# Swapping residues in an antibody Fv against a Clostridiales protein

The target is the putative Se/S carrier protein-like domain-containing protein from a Clostridiales bacterium.

Target sequence: MENIIAVFNNRSHTMQFASYLKRMGVRCKTINTPRELSVSCGISAIFPYANLKQAKFILDRYRFSSFVKFYLIYTNGVFKKYQPL

Starting Fv, numbered sequentially along each chain: VH: DVQLQESGPSLVKPSQTLSLTCSVTGDSITNNLWSWIRKFPGNRLEYMGFVDDDGDTDYNPSLKSRISITRDTSKNQYYLDLNSVTTEDTATYYCANLGGGYWGQGTLVTVSA VL: DIVLTQSPATLSVTPGNSVSLSCRASQSVGVLFHWYQQKSHESPRLLIKYIDQSVSGIPSRFSGSGSGTDFTLSINSVETEDFGMYFCQQMEDDPFTFGGGTKLEIK

Backbone model:
């Protein structure tokens, strides 16, 4: 199962975004932002790739000003890779 | 497809605890928000609360002192306990996944002496 | 709590005519706003999600519109199977709330 990370520069925006996705029936959690993605200490939302359309719908309607980018997470051997979308 | 089914007693005496079970098939209760809603005589719907994917709960503040929602992930079931019931708790009780639009068939619970 | 006020409480219509059902929120509810139908002895059925988005298996004669605090469910050319209760719902703010309902009945 491939997952998407949504990165925000504002912790409260991450929490609000994740809450909205859960209310839409999406399996969404928060995680520490992976070191490879180079924001300072922060949290990101993680959810299945199949729910990317719901995530984009919420971003378009609620205008999270601190949104940075989506990344696709996949495994290459034993290492996780992050592809910007 | 996702199906929900309520079960439990149809008659409860005042001051007792109303206890219901929701059995879920077609999806895991660890994947979404799983709610209880009730419909009073007169067609008023009230959201009661949910249990989320991590097992954390959210309750309607009007019920917070009396309500408990729990789950058993091995059985794919979640539960409603409503303490200290009165005749005003007589309603049809539904379990639901509101985000997906899935509802159980509902169970009428009557509170009377 | 966000109060959802539906009007009218009862709407009598001859099949084939079109109707609009109103739902007004006590404060803005964003897009997490839905319409349900409930027929006698049945569970609520999701008709329209996120204000105006269609739901699989729901006839195209049902449509939603609105924003902010004012929302409308439209039924073009009402059919006999459409009679029953209609509820609006918001999931923007805790606790989630439902409107009081509109009864659609045959004239």
């Amino acid at each position: 199962m491939e997952n998407i990370i949504a990165v925000f520069n504002n912790r409260s925006h991450t929490m609000q975004f994740a809450s909205y996705l859960k209310r839409m029936g999406v399996r969404c959690k928060t995680i520490n932002t992976p070191r490879e993605l180079s924001v300072s200490c922060g949290i990101s939302a993680i959810f299945p790739y199949a729910n990317l359309k719901q995530a984009k719908f919420i971003l378009d309607r609620y205008r999270f000003s601190s949104f940075v980018k989506f990344y696709l997470i996949y495994t290459n051997g034993v290492f996780k890779k992050y592809q910007p979308l | 497809d996702v199906q929900l089914q309520e079960s439990g007693p149809s008659l409860v005496k005042p001051s007792q605890t109303l206890s219901l079970t929701c059995s879920v098939t077609g999806d895991s209760i660890t994947n979404n928000l799983w709610s209880w809603i009730r419909k009073f005589p007169g067609n008023r719907l009230e959201y009661m609360g949910f249990v989320d994917d991590d097992g954390d709960t959210d309750y309607n503040p009007s019920l917070k002192s009396r309500i408990s929602i729990t789950r058993d992930t091995s059985k794919n079931q979640y539960y409603l306990d409503l303490n200290s019931v009165t005749t005003e708790d007589t309603a049809t009780y539904y379990c639901a996944n509101l985000g997906g639009g899935y509802w159980g068939q509902g169970t009428l619970v009557t509170v009377s002496a | 709590d966000i109060v959802l006020t539906q009007s009218p409480a009862t709407l009598s219509v001859t099949p084939g005519n079109s109707v609009s059902l109103s739902c007004r929120a006590s404060q803005s509810v964003g897009v997490l706003f839905h319409w349900y139908q409930q027929k006698s002895h049945e569970s609520p059925r999701l008709l329209i999600k996120y204000i105006d988005q269609s739901v699989s298996g729901i006839p195209s004669r049902f449509s939603g519109s609105g924003s902010g605090t004012d929302f409308t469910l439209s039924i073009n050319s009402v059919e006999t199977e459409d009679f029953g209760m209609y509820f609006c719902q918001q999931m923007e703010d805790d606790p989630f709330t439902f409107g009081g309902g509109t009864k659609l009945e045959i004239k």

All structures and binding changes here were predicted by computer, not measured.

## Trial 1: VH G100F

VH G100, in CDR-H3, had no steady contact with the target. Swapping it for phenylalanine sent predicted binding down against the running best, the starting design. The ring rested on target G25, but VH D54 lost its salt bridge to target K29, a loss that may have outweighed the gain.

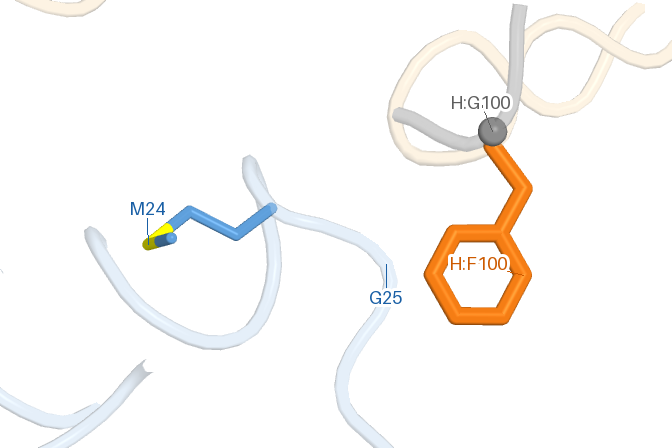
VH G100F near target M24 and G25, with the old side chain gray, the new one orange and target residues blue. These views use one predicted model apiece and draw its polar contacts as dashes; some don't hold up in repeat predictions, and the text doesn't count them.

## Trial 2: VL G30Y

VL G30, in CDR-L1, only grazed target Y62. In the model, the G30Y variant seemed to bind about as strongly as the running best, and was not kept. Even tyrosine merely brushed target R61 and Y62, so its bulk apparently added little.

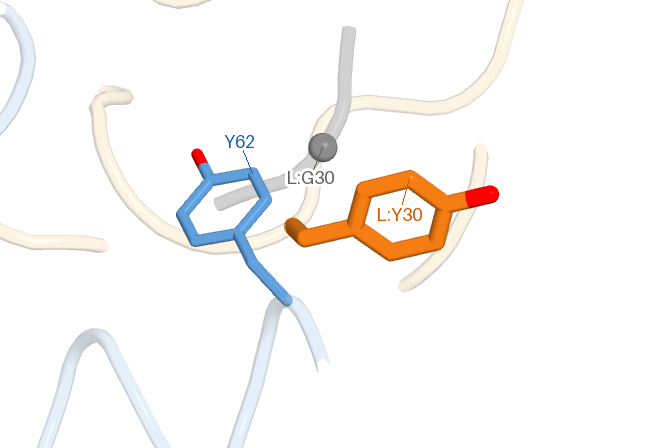
VL G30Y near target Y62.

## Trial 3: VL Y50K

VL Y50, in CDR-L2, lay against target M24 and F57. For the lysine variant, predicted affinity was far lower than for the running best. No reliable pose emerged, but a flexible, charged side chain is plausibly a poor substitute for a ring on this hydrophobic patch.

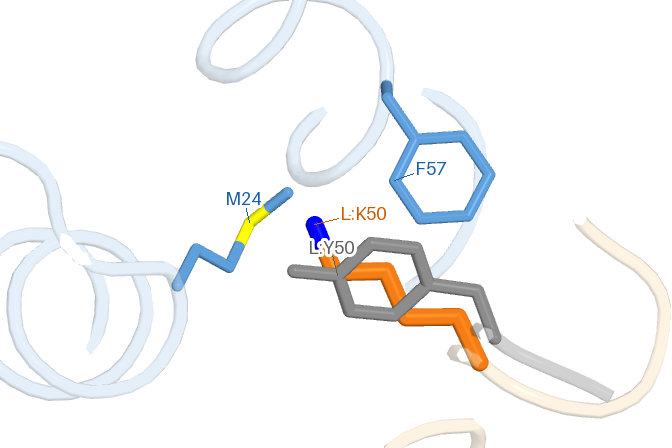
VL Y50K, overlaid on the earlier pose, with target M24 and F57.

## Trial 4: VH N32M/G99I and VL G30M/E92A

VH N32 touched target G25, while VH G99 and VL G30 made only glancing contact. VL E92, in CDR-L3, hydrogen-bonded to target Y20 and Y62 and, through its backbone, to R23. Compared with the running best, these swaps were predicted to reduce affinity sharply.

VH I99 reached target R23 and VL M30 reached R61 and Y62, but VH M32 found no steady partner. VL A92 managed only a backbone hydrogen bond to target Y20, and VL V31 let go of R61 and Y62. A weakened hold on this helical face may explain the drop, though no single swap can be blamed.

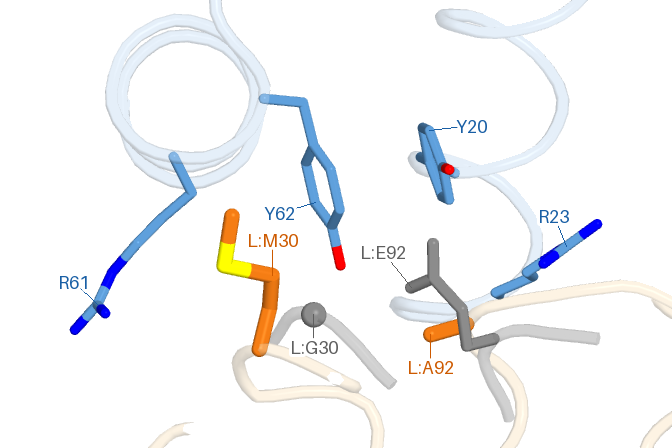
VL E92A/G30M with target Y20, R23, R61 and Y62.

## Trial 5: VH D52T and VL L32R/M91L/E92Q

VH D52 skimmed target K22. VL L32 sat against target Y20 and R23, VL M91 held R23, and VL E92 linked Y20, R23 and Y62. This variant's predicted engagement with the target faded steeply. Its pose was too uncertain to read. Placing an arginine beside target R23 could cause repulsion, but that swap was not tested alone.

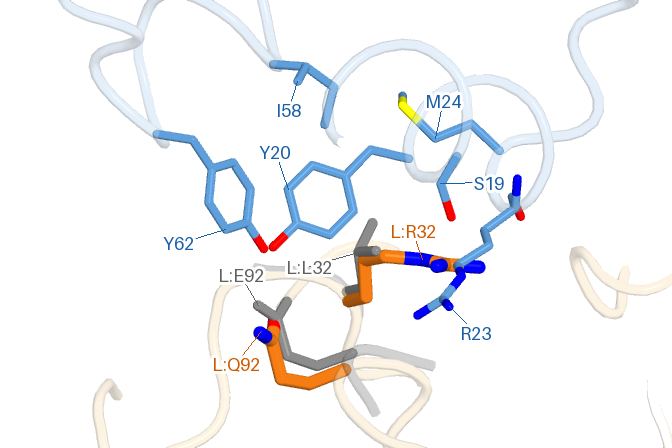
VL L32R/E92Q, overlaid on the earlier pose, with target S19, Y20, R23, M24, I58 and Y62.

## Trial 6: VL V31A

VL V31 nestled against target F57, R61 and Y62, with a backbone hydrogen bond to Y62. With alanine here, predicted binding went up, and the variant became the running best.

Alanine kept all those contacts. Elsewhere, VH L33 and D53 reached target R27 and VH F50 reached K22, while VL E92 left Y20. The smaller side chain may have let the Fv settle more comfortably against the helix.

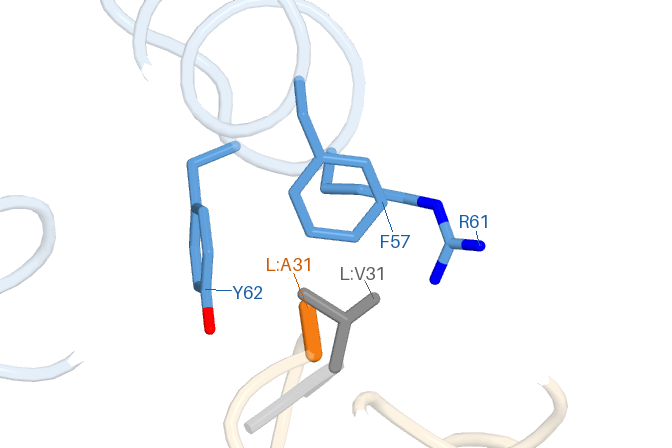
VL V31A with target F57, R61 and Y62.

## Trial 7: VH D52S

In the new running best, VH D52 in CDR-H2 formed salt bridges with target K22 and K29. The serine variant appeared to bind about as strongly in the model and was set aside. Serine only grazed target K22, so the neighbouring VH D53 and D54 perhaps supplied enough negative charge.

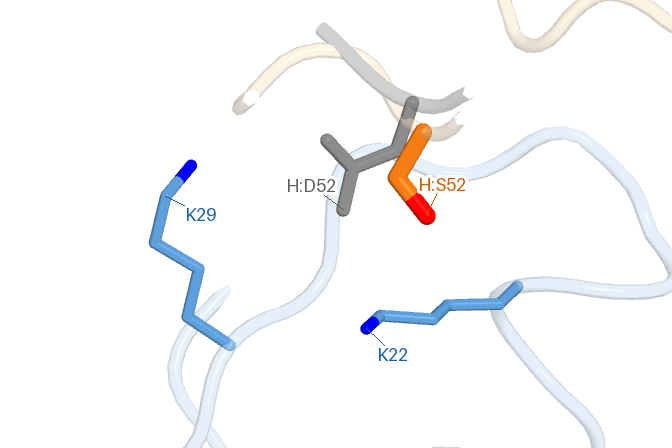
VH D52S with target K22 and K29.

## Trial 8: VL G30M

VL G30 now lightly touched target R61 and Y62. With methionine, predicted affinity was similar to that of the running best, which stayed in place. VL M30 leaned on target Y62 and made a backbone hydrogen bond to R61. Meanwhile, VH contacts with target K22 and R27 were reshuffled, and gains and losses may have cancelled.

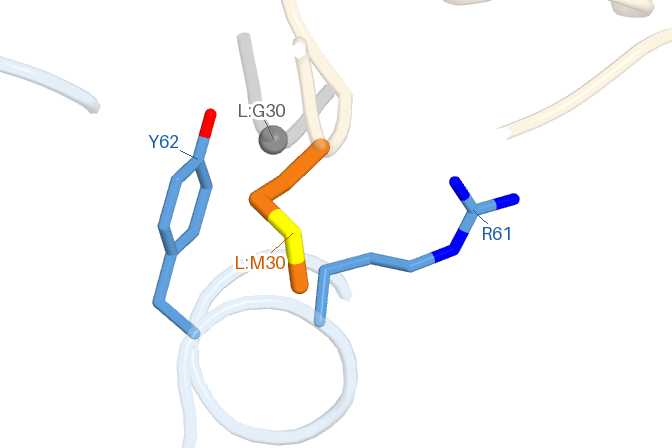
VL G30M with target R61 and Y62.

## Trial 9: VH N31S/D54S and VL L32I/Y50F

VH N31 brushed target R27, and VH D54 paired with K29. VL L32 touched target Y20 and R23 and made a backbone hydrogen bond to Y62, while VL Y50 covered M24 and F57. Together, the swaps were predicted to reduce affinity greatly against the running best.

VH S31 still brushed target R27, and VL I32 and F50 kept their predecessors' packing. However, the bond from VL position 32 to target Y62 vanished, and VH S54 offered K29 a hydrogen bond in place of a salt bridge. These modest changes do not clearly explain so large a fall.

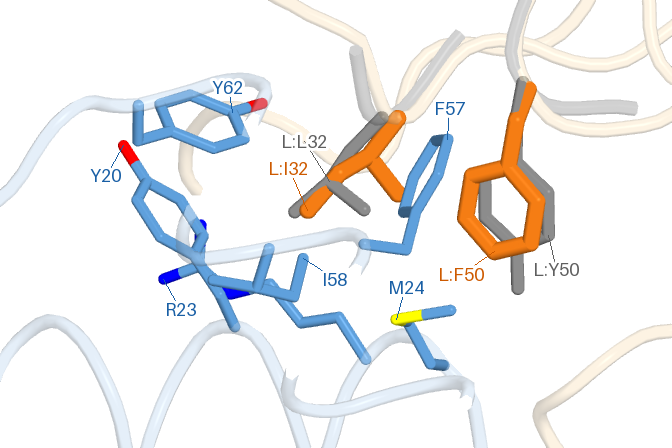
VL L32I/Y50F with target Y20, R23, M24, F57, I58 and Y62.

## Trial 10: VH D53K

VH D53 lay against target R27 and formed a salt bridge with K29. With lysine in its place, predicted engagement fell far below that of the running best. The model found no trustworthy pose. The likely cause was charge reversal, which would set a positive side chain against an already positive surface.

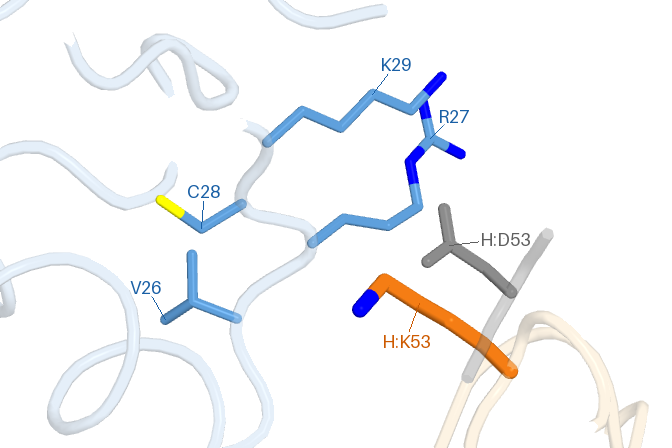
VH D53K with target V26, R27, C28 and K29.

## Trial 11: VH F50P

VH F50, in CDR-H2, rested on target K22. Proline left predicted binding flat against the running best and was not adopted. It had no steady target contact, but VH N31 gained a hold on target R27 and VH N32 on G25, perhaps compensating for contacts lost nearby.

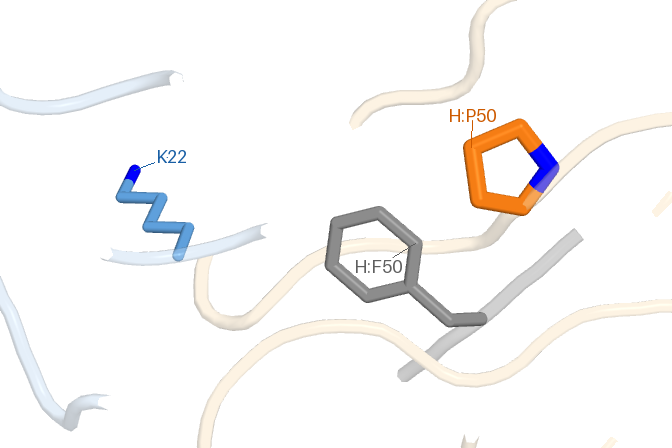
VH F50P near target K22.

## Trial 12: VH N31S/L33V and VL G30E/L32P

VH N31 and VL G30 barely met the target. VH L33 lay on target K22 and R27, and VL L32 contacted Y20, R23 and Y62. The variant was predicted to bind much less strongly than the running best, with no dependable pose. Proline might have distorted CDR-L1, or valine might have shortened the reach of CDR-H1, but the effects cannot be separated.

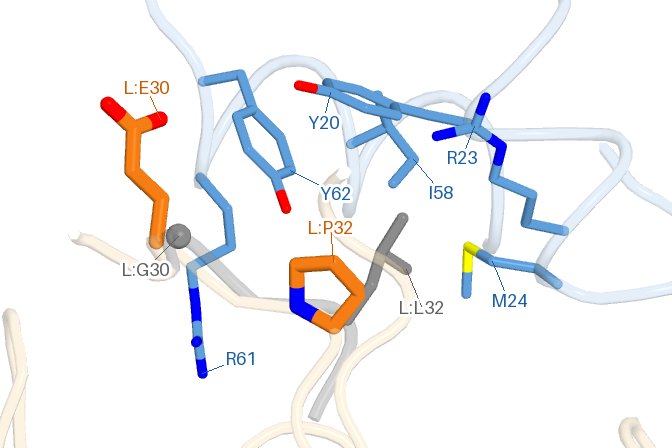
VL L32P/G30E, overlaid on the earlier pose, with target Y20, R23, M24, I58, R61 and Y62.

## Trial 13: VH G99S

VH G99, in CDR-H3, had no stable target contact in the running best. With serine, predicted affinity was higher, and the swap was carried forward alongside VL V31A.

VH S99 tucked against target M24. In CDR-H1, VH N31 gained a hydrogen bond to target R27, VH N32 returned to G25, and VH L33 shifted from R27 to R23. A small side chain probably filled a gap without crowding it, and may also have steadied the loop.

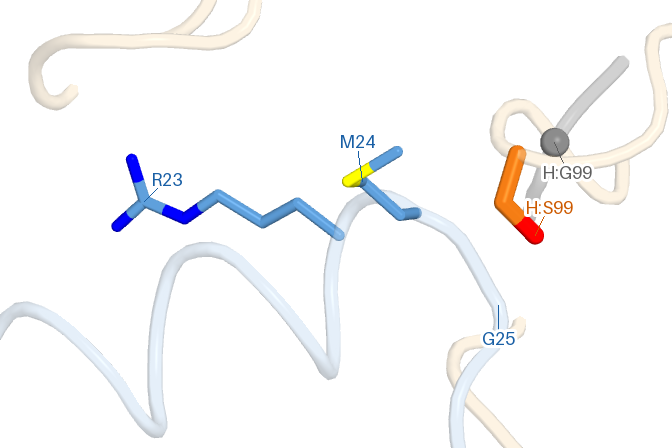
VH G99S with target R23, M24 and G25.

## Trial 14: VH N32Q/G100F and VL G30V/E92Q

VH N32 hydrogen-bonded to the target backbone at K22 and G25, while VH G100 had no steady partner. VL G30 made a backbone hydrogen bond to target R61, and VL E92 touched Y20, R23 and Y62. The combination was predicted to enhance affinity and became the running best.

VH Q32 kept the bond to target G25, VH F100 covered that residue, and VH S99 gained a hydrogen bond to the R23 backbone. VL V30 settled on target R61 and Y62, and VL Q92 kept the bonds to R23 and Y62. No swap can take sole credit. VH G100F had lowered predicted binding in trial 1, so its effect may depend on its neighbours.

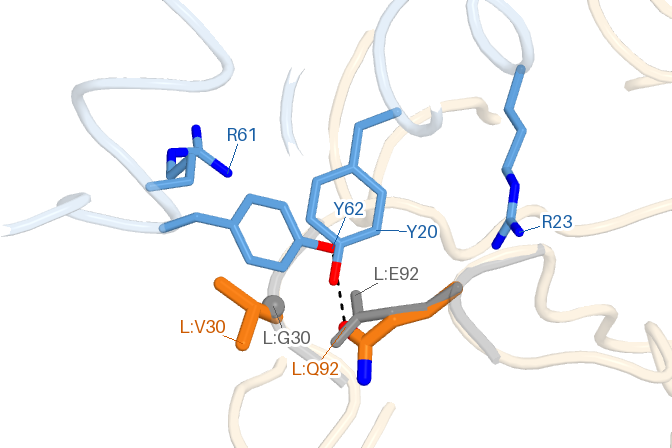
VL E92Q/G30V with target Y20, R23, R61 and Y62.

## Trial 15: VL D94P

VL D94, in CDR-L3, formed a salt bridge with target R23. With proline, predicted engagement remained steady, so the running best was unchanged. Proline packed against target R23 instead, which may have made up for the lost charge pair.

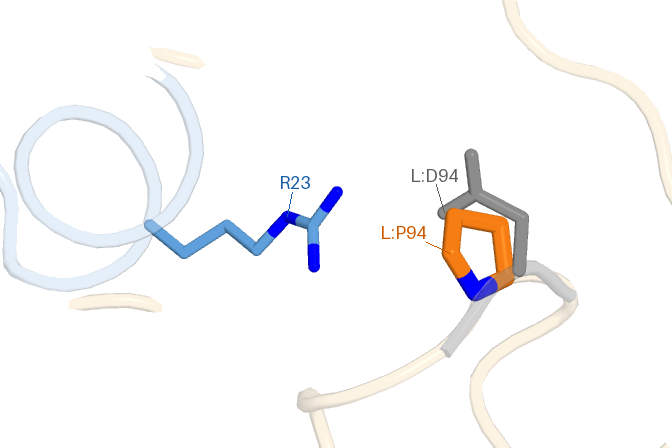
VL D94P with target R23.

## The overall best design

The best design came from trial 14 and carried VH N32Q/G99S/G100F and VL G30V/V31A/E92Q. Its interface was confidently modelled, and its predicted binding was far better than the starting design's.

Final sequence: VH: DVQLQESGPSLVKPSQTLSLTCSVTGDSITNQLWSWIRKFPGNRLEYMGFVDDDGDTDYNPSLKSRISITRDTSKNQYYLDLNSVTTEDTATYYCANLSFGYWGQGTLVTVSA VL: DIVLTQSPATLSVTPGNSVSLSCRASQSVVALFHWYQQKSHESPRLLIKYIDQSVSGIPSRFSGSGSGTDFTLSINSVETEDFGMYFCQQMQDDPFTFGGGTKLEIK

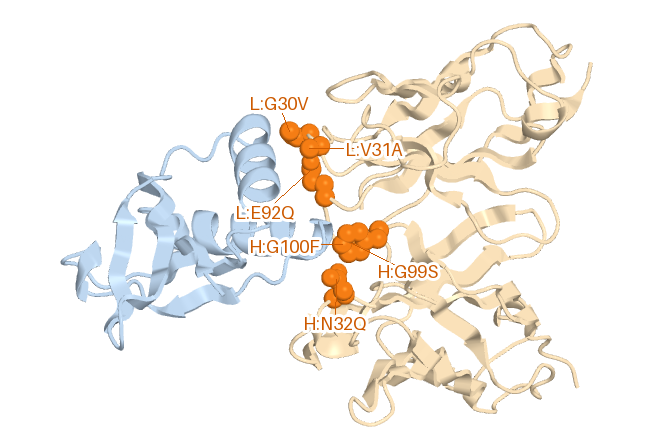
The final complex, with the target pale blue, the binder pale orange and side chains that differ from the start as orange spheres.

## What this target wants

The predictions favor a binder that surrounds target R23, here with VH L33 and VL L32, M91 and F96 packed around it and VH S99 bonded to its backbone. They also favor acidic residues at VH 53 and probably VH 54, facing target K22 and K29, and an aromatic ring at VL 50 over target M24 and F57.

Small side chains suited the models at VL 31, against target F57, R61 and Y62, and at VH 99, beside M24. The best design also had polar side chains at VL 92 and VH 32, hydrogen-bonding to target Y62 and the G25 backbone respectively. VL 30, VL 94, VH 50 and VH 52 tolerated the single swaps tried.

The predictions argue most clearly against lysine at VH 53 or VL 50. Replacing VL L32 also deserves caution, since every variant that did so had far weaker predicted binding, although always with other swaps present.